# Designing a nanobody against a DUF302 domain-containing protein

## The starting design

The target is a DUF302 domain-containing protein from Actinomycetes, possibly a single domain of it, and the binder is a nanobody (VHH). Every structure and outcome described here is computed rather than measured.

Target sequence: MNLRTRHLQVFGVIDHAAAARTAGLTMLFETVIVFGNPAVGTALMLADPRIGYDLPMRMLVRALPTGGSEIVYRDPMTLASEYDLADVVPVLEKLSSLLLDIADGIR

Starting nanobody: QVQLVESGGGLVQAGGSLRLSCAASGIISDFLYMAWYRQDPGKQRALVARIYSTGRTYYDDSVKGRFTISRDNAKNTVHLQMNSLKPEDTAVYYCNAFSDEDLEQYWGQGTQVTVSS

Co-folded model of the target and the binder:
Amino acid sequence: MNLRTRHLQVFGVIDHAAAARTAGLTMLFETVIVFGNPAVGTALMLADPRIGYDLPMRMLVRALPTGGSEIVYRDPMTLASEYDLADVVPVLEKLSSLLLDIADGIR
Amino acid sequence: QVQLVESGGGLVQAGGSLRLSCAASGIISDFLYMAWYRQDPGKQRALVARIYSTGRTYYDDSVKGRFTISRDNAKNTVHLQMNSLKPEDTAVYYCNAFSDEDLEQYWGQGTQVTVSS
Repeated sequence: MNLRTRHLQVFGVIDHAAAARTAGLTMLFETVIVFGNPAVGTALMLADPRIGYDLPMRMLVRALPTGGSEIVYRDPMTLASEYDLADVVPVLEKLSSLLLDIADGIR
Repeated sequence: QVQLVESGGGLVQAGGSLRLSCAASGIISDFLYMAWYRQDPGKQRALVARIYSTGRTYYDDSVKGRFTISRDNAKNTVHLQMNSLKPEDTAVYYCNAFSDEDLEQYWGQGTQVTVSS
């Protein structure tokens, strides 16, 4: 029996423009997607437990004033300068690739 | 797809030694780390020792100086040399491995260690 891999779970979506409207304010579309994988997060937190502050991963999708949209996320490789992650650099590299693929698919 | 098989558990008198072994088989050829966990009745599994593919190790404080973790990357095996055993070391010991190839955690079936006083 082969287990199908569940690589990512969406934990939440933060719709800033909708939140602004509940306060009587307007802004352009701006939404944060919060996601991760407990097996991966555990491997990172075992290397440095403090990284739990910066997990799970997030992506921002926002409208541009000039038209179109942009996707913003932190390259997981930058976390290596903030935490003791030398033993898990291959995980950060894999996550960087994964986030790039996800961002390209969103457009 | 990946199977971890432990061996080397058993009954030993306090002050004695055991060597646990775990062999990985399947399609994954490299693990970022391999580890040993233990489980006491009614409790969650607790990390005992971890070793990275680089050879860097981590030990729970309760076993430092008594246990030594080692691995043979070519054979995908991990060992736990358990010296100066105490009755408190009695538990089921599980082999664990994490692969950066598929970002998955793998577990063995467990092996019983019983230390008599």

Residues are numbered sequentially along each chain, without an antibody numbering scheme.

The nanobody lies across two helical stretches of the target and a neighbouring loop. In CDR1, Leu32 rests against target Val88 and Pro90, and Tyr33 against target Ala43. In CDR2, Arg50 hydrogen-bonds to the backbone of target Leu46, while Tyr52 and Arg56 meet target Asp87, the arginine forming a salt bridge.

In CDR3, Phe98 contacts target Ala43 and Val91, Asp100 touches target Pro90, and Leu103 lies against target Val40 and Lys94. Glu101 makes a backbone hydrogen bond with that lysine, and Gln105 hydrogen-bonds to the backbone of target Ala39.

Each mutant is compared with its parent, the best design up to that point.

## D100W

The predicted effect of D100W, in CDR3, is strongly negative. The parent's small, charged Asp100 sits against target Pro90, whereas the mutant cannot be placed reliably on the target. An indole ring may be too bulky here.

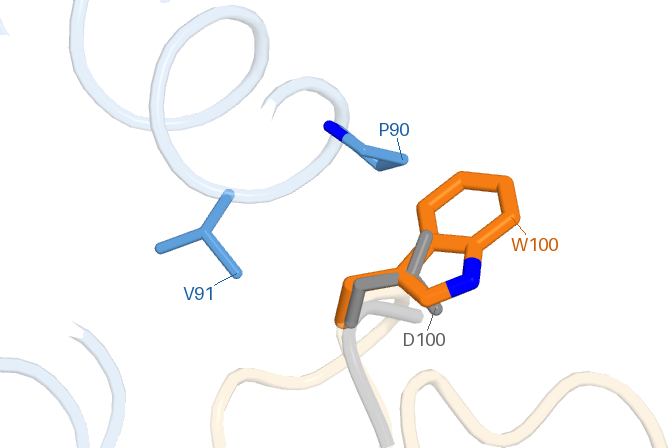
D100W beside target Pro90 and Val91, with the old side chain in gray, the new one in orange and target residues in blue. Only one of the repeated predictions is pictured each time, with dashes for its possible hydrogen bonds; some don't hold up in repeat predictions, and the text doesn't count them.

## D100Y

D100Y is predicted to weaken binding. Tyrosine keeps the contact with target Pro90 and adds Val91, but binder Phe98 loses Val91, and binder Arg50 and Gln105 lose their hydrogen bonds to the target backbone. The ring seems to gain its contact by unsettling the rest of the interface.

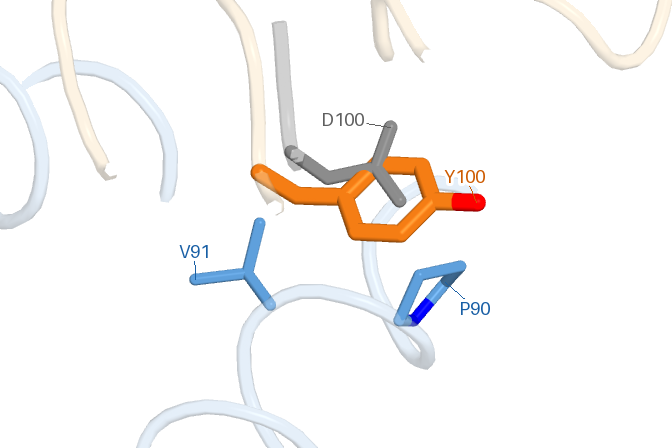
D100Y with target Pro90 and Val91.

## Y52F and T54V

Together, the CDR2 substitutions Y52F and T54V make a much poorer predicted binder. In the parent, Tyr52 leans on target Asp87 and Thr54 grazes it; the mutant has no dependable binding pose. Both substitutions remove a hydroxyl near a carboxylate, a plausible cost, but their effects cannot be separated.

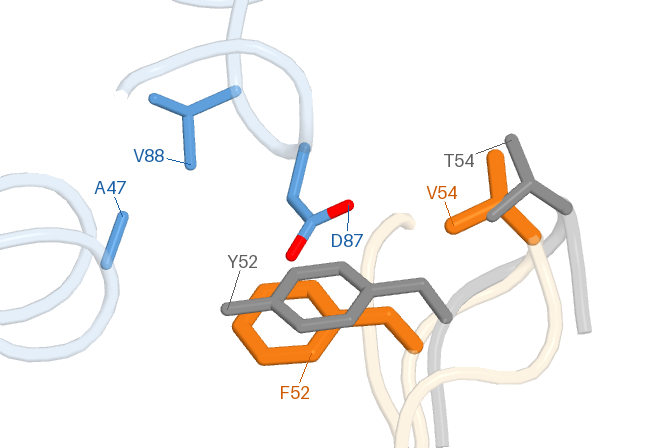
Y52F and T54V with target Ala47, Asp87 and Val88.

## D102E

D102E, in CDR3, is predicted to improve binding. Neither aspartate nor the slightly longer glutamate holds a lasting contact with the target, so the contacts do not explain the gain. This mutant becomes the parent.

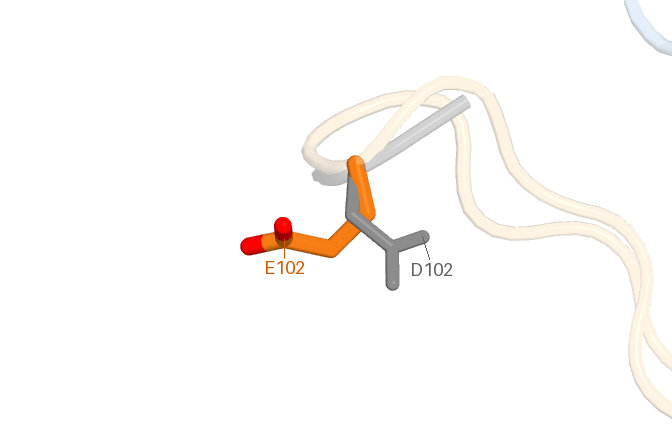
D102E, with no target residue close enough to be drawn.

## R56F and F98Y

Combining R56F with F98Y is predicted to impair binding severely. The parent's Arg56 forms a salt bridge with target Asp87, and its Phe98 nestles against target Val40, Ala43 and Val91. The mutant's position on the target is uncertain. Losing the charge pair or pushing a hydroxyl into a nonpolar patch could each be responsible.

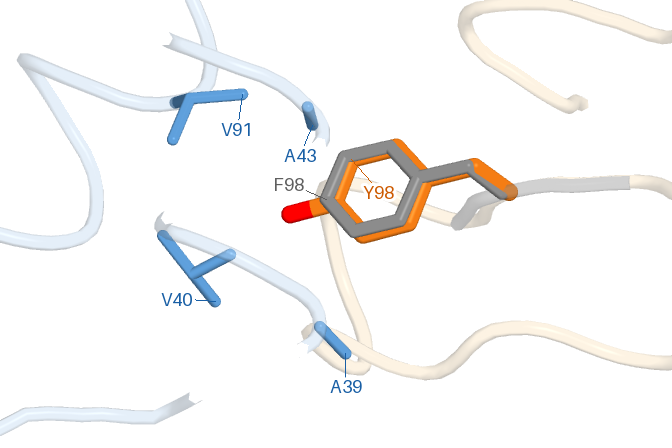
F98Y with target Ala39, Val40, Ala43 and Val91, the mutant laid onto the parent's pose.

## Y52W

Y52W gives a poorer predicted binder. Tyrosine contacts only target Asp87, while tryptophan also reaches Leu46, Ala47 and Val88, and binder Thr54 gains a hydrogen bond to Asp87. However, binder Tyr58 loses its own bond to Asp87, and Gln105 loses its bond to the backbone of target Ala39. These losses may outweigh the broader contact.

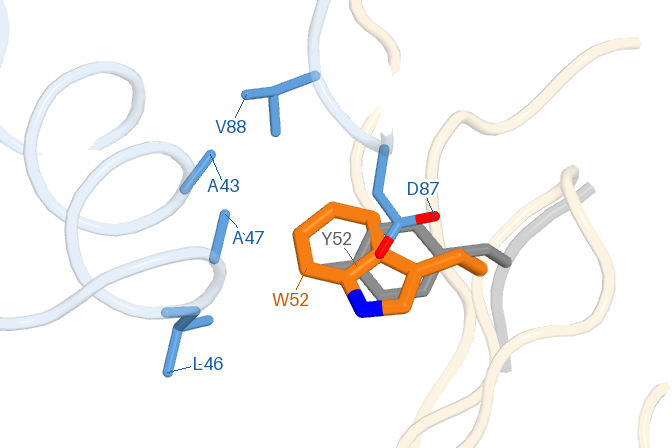
Y52W with target Ala43, Leu46, Ala47, Asp87 and Val88.

## Y52W and Q105F

When Y52W is paired with Q105F, the predicted effect is positive. Trp52 again spreads from target Asp87 onto Leu46, Ala47 and Val88. In CDR3, phenylalanine gives up glutamine's hydrogen bond to target Ala39 but covers Ala39, Thr42, Ala43 and Leu46, a largely nonpolar helix face.

This mutant differs from the previous one only by Q105F, so that substitution accounts for the turnaround when Trp52 is present. Since Trp52 alone already costs the Gln105 hydrogen bond, replacing the glutamine probably sacrifices little. Both substitutions pass into the new parent.

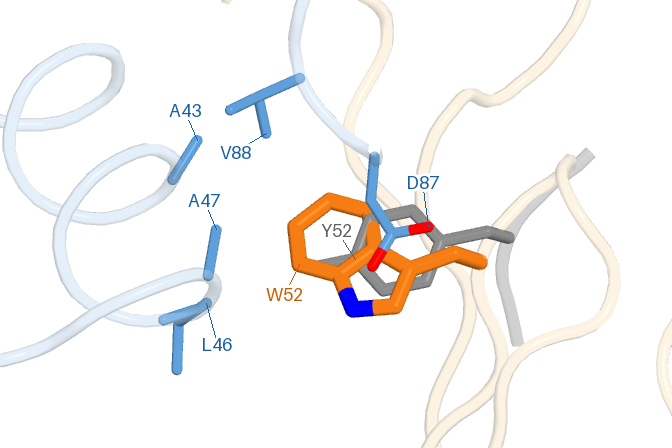
Y52W in the double mutant, with target Ala43, Leu46, Ala47, Asp87 and Val88.

## R50L and F98Y

R50L with F98Y is predicted to weaken binding greatly. Leucine cannot make arginine's hydrogen bond to the backbone of target Leu46 and hardly reaches that residue. Tyr98 retains target Ala39 and Ala43 but loses Val91, while binder Phe105 loses target Ala43 and Leu46. F98Y has now appeared in two unfavourable pairs, which casts suspicion on its hydroxyl without isolating it.

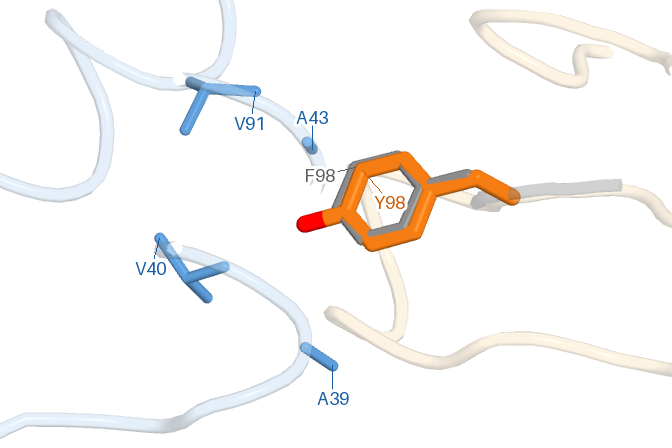
F98Y with target Ala39, Val40, Ala43 and Val91.

## F105E

F105E makes a far poorer predicted binder. Where phenylalanine covers target Ala39, Thr42, Ala43 and Leu46, glutamate only brushes Ala39. Binder Arg56 also loses a salt bridge with target Asp84. The helix face offers a carboxylate no charged partner and appears to prefer a hydrophobic ring.

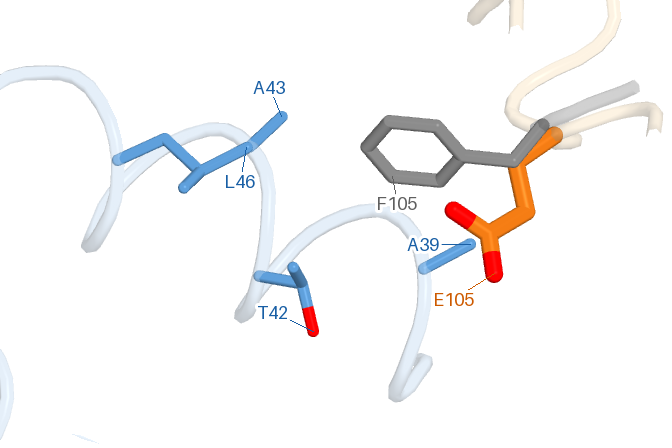
F105E with target Ala39, Thr42, Ala43 and Leu46.

## W52N and F105H

The predicted effect of W52N with F105H is sharply negative. The parent's two rings flank target Leu46, with Trp52 extending toward Val88 and Phe105 toward Ala39. With smaller, more polar residues at both positions, no credible complex emerges. Lost hydrophobic contact is a likely cause, though each substitution's share is unknown.

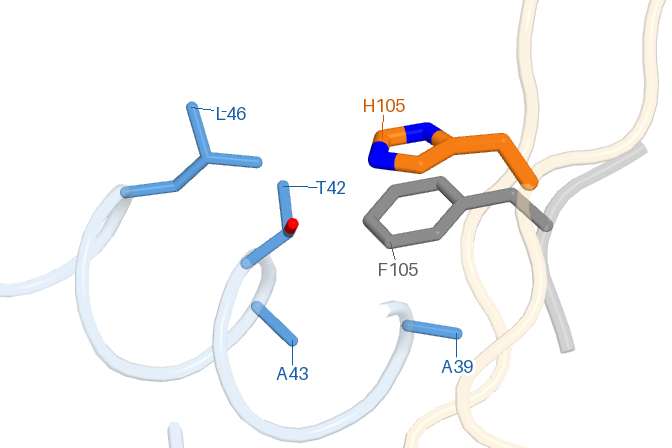
F105H with target Ala39, Thr42, Ala43 and Leu46, the mutant laid onto the parent's pose.

## D100G

D100G leaves predicted binding about the same. In this parent, Asp100 only skims target Pro90, Val91 and Lys94, and glycine skims Val91. A few other contacts lapse, including the backbone hydrogen bond from binder Glu101 to target Lys94. Position 100 seems to tolerate losing its side chain better than gaining a large one. The parent is retained.

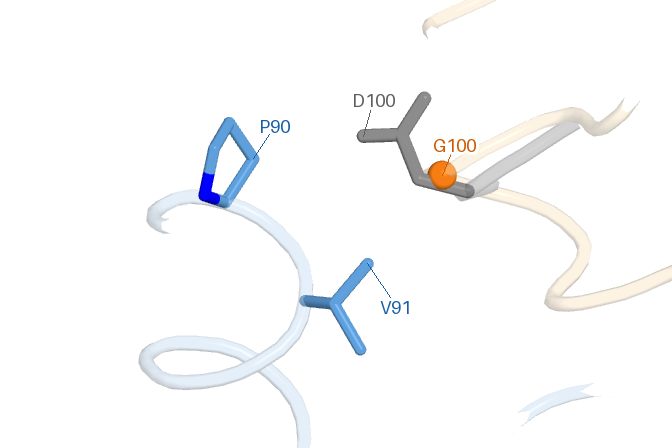
D100G with target Pro90 and Val91.

## L103W

L103W, in CDR3, is predicted to strengthen binding. Leucine touches target Val40 and Lys94; tryptophan keeps both and extends to His7, Leu8, Asn37, Leu95 and Leu98. The larger ring probably fills a mostly hydrophobic recess that leucine only partly occupies. Binder Asp100 also settles against target Pro90 and Val91, although Phe98 loses Val91. This mutant becomes the parent.

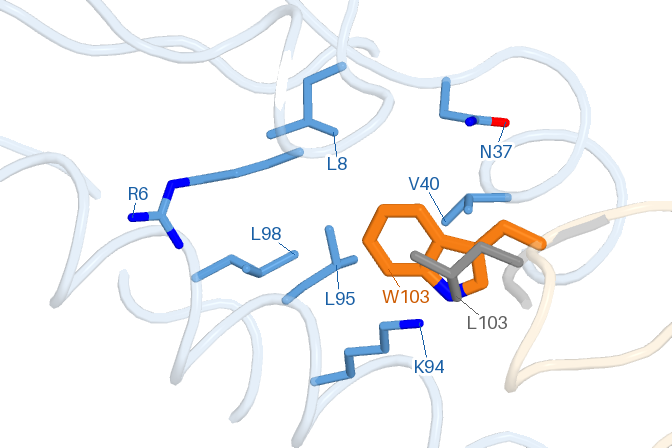
L103W with target Arg6, Leu8, Asn37, Val40, Lys94, Leu95 and Leu98.

## W52Y and F105E

W52Y combined with F105E is predicted to impair binding heavily. Tyr52 keeps target Asp87 but gives up Leu46, Ala47 and Val88, and Glu105 makes only glancing contact with target Ala39 and Thr42. F105E was very costly alone in the previous parent, so this result says little about tyrosine itself.

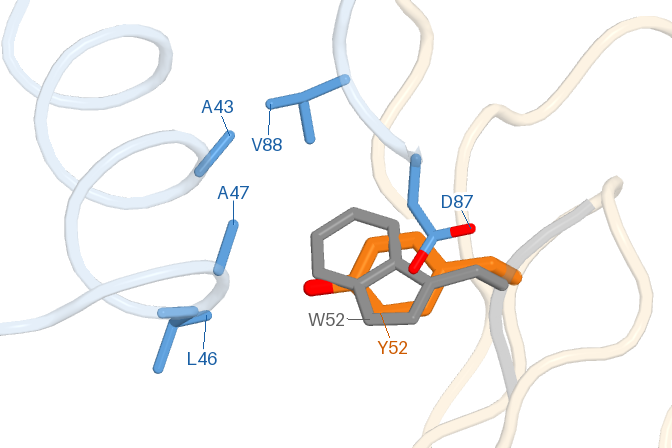
W52Y with target Ala43, Leu46, Ala47, Asp87 and Val88.

## W52N

On its own, W52N is predicted to weaken binding markedly. Asparagine hydrogen-bonds to target Asp87 but leaves Leu46, Ala47 and Val88, and binder Leu32 also loses Val88. The new bond apparently cannot replace the ring's nonpolar contact. Thus tryptophan, unfavourable when introduced alone, is much preferred to asparagine in this background.

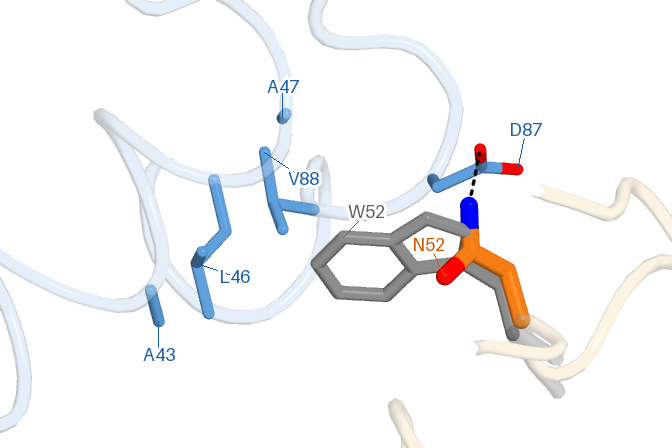
W52N with target Ala43, Leu46, Ala47, Asp87 and Val88.

## R50N and T54S

The predicted effect of R50N with T54S is neutral. Asn50 lacks arginine's hydrogen bond to the backbone of target Leu46. Ser54 loses threonine's close fit against target Asp87 but preserves the hydrogen bond, suggesting that the hydroxyl is the useful part. Binder Arg56 gains a bond to the backbone of target Ala47. Neither substitution is kept.

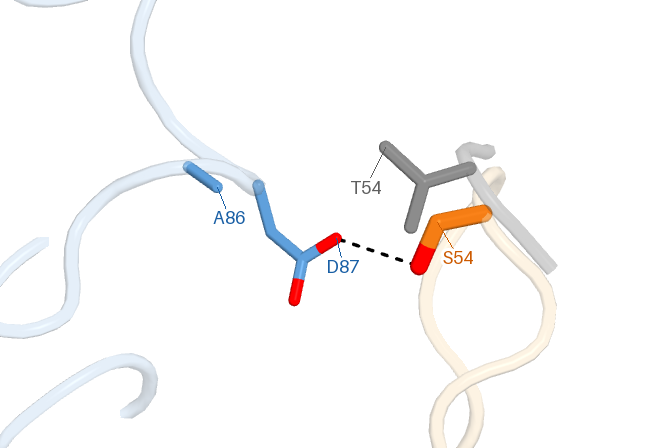
T54S with target Ala86 and Asp87.

## D30S

D30S, in CDR1, makes no appreciable difference to predicted binding. Neither residue engages the target consistently, which fits the indifference to losing this charge. The parent stays.

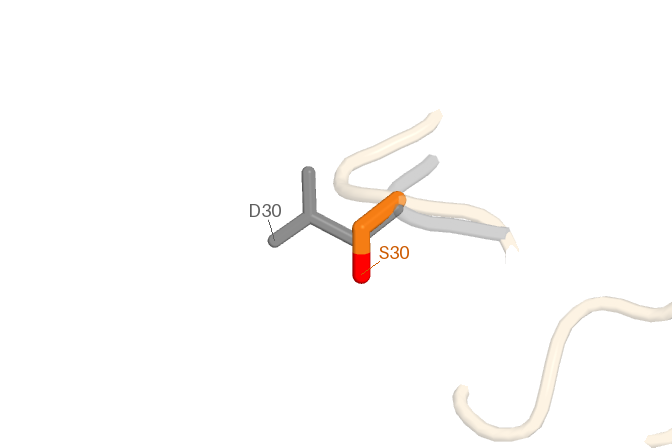
D30S, with no target residue near enough to be drawn.

## W103F

W103F yields a comparable predicted binder. Phenylalanine loses target Leu8 and Asn37 but keeps His7, Val40, Lys94, Leu95 and Leu98. Binder Asp100 gives up target Pro90 and Val91, while it and Glu101 gain salt bridges with target Lys94. Either ring seems adequate for the recess, and Trp103 remains.

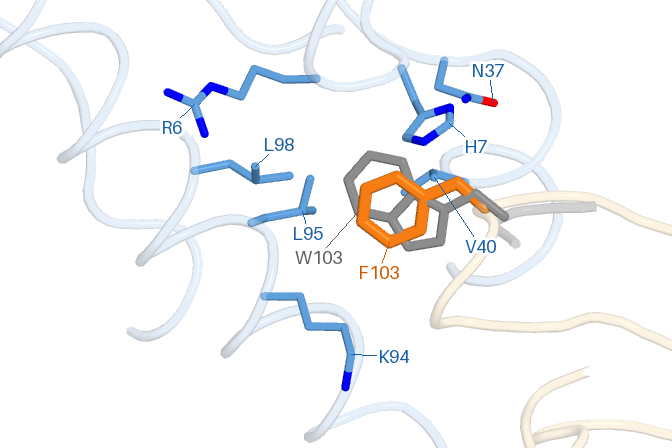
W103F with target Arg6, His7, Asn37, Val40, Lys94, Leu95 and Leu98.

## R50N

R50N alone leaves predicted binding essentially unchanged. The hydrogen bond to the backbone of target Leu46 disappears with no replacement, so it appears dispensable. Its loss is therefore unlikely to explain the earlier result of R50L with F98Y by itself. The parent keeps Arg50.

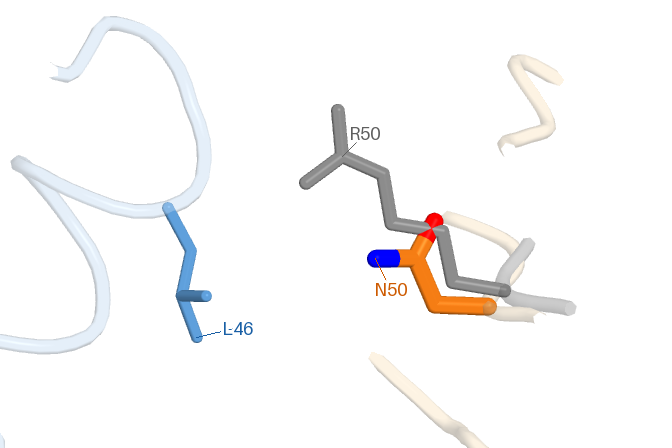
R50N with target Leu46.

## D30S and R50N

Together, D30S and R50N have little predicted effect. Position 30 stays clear of the target, and Asn50 again lacks the bond to target Leu46. The pair behaves like each single substitution and is not adopted.

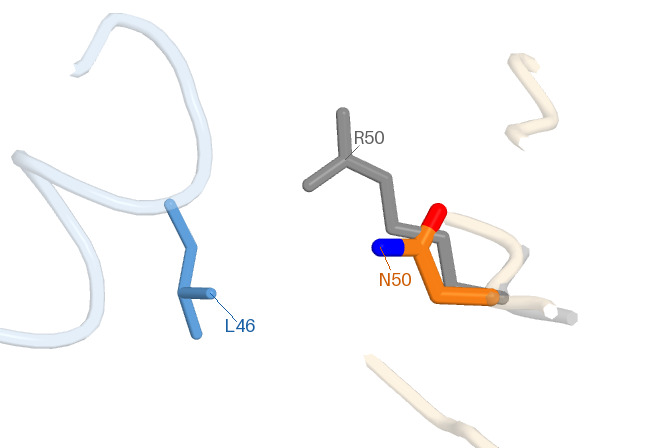
R50N in the double mutant, with target Leu46.

## The final design

The best design carries Y52W, D102E, L103W and Q105F. It is a far better predicted binder than the starting nanobody, and its interface is modelled with confidence.

Final nanobody: QVQLVESGGGLVQAGGSLRLSCAASGIISDFLYMAWYRQDPGKQRALVARIWSTGRTYYDDSVKGRFTISRDNAKNTVHLQMNSLKPEDTAVYYCNAFSDEEWEFYWGQGTQVTVSS

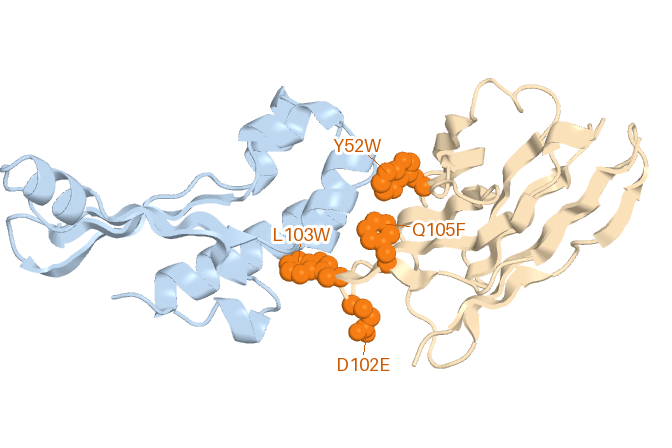
The whole final complex, with the target in pale blue, the nanobody in pale orange and the side chains that differ from the start as orange spheres.

## What this target wants from a binder

The predictions favour aromatic side chains on three largely nonpolar patches. Binder Phe105 covers the target helix from Ala39 to Leu46. Tryptophan or phenylalanine at binder position 103 occupies the recess by target Val40, Lys94, Leu95 and Leu98. Binder Trp52 spans target Leu46, Ala47, Asp87 and Val88, but is favoured only in designs that also carry Phe105.

Around these rings, the modelled interface retains a hydroxyl at binder position 54 for target Asp87, Arg56 for target Asp84 and Asp87, and Phe98 against target Ala39 and Ala43. These positions were changed only in pairs, so their requirements are less certain. Glutamate is favoured over aspartate at binder position 102 for no evident reason, while serine at 30, asparagine at 50 and glycine at 100 are tolerated.

The predictions argue against bulky rings at binder position 100, glutamate at 105, asparagine at 52 and, more tentatively, tyrosine at 98.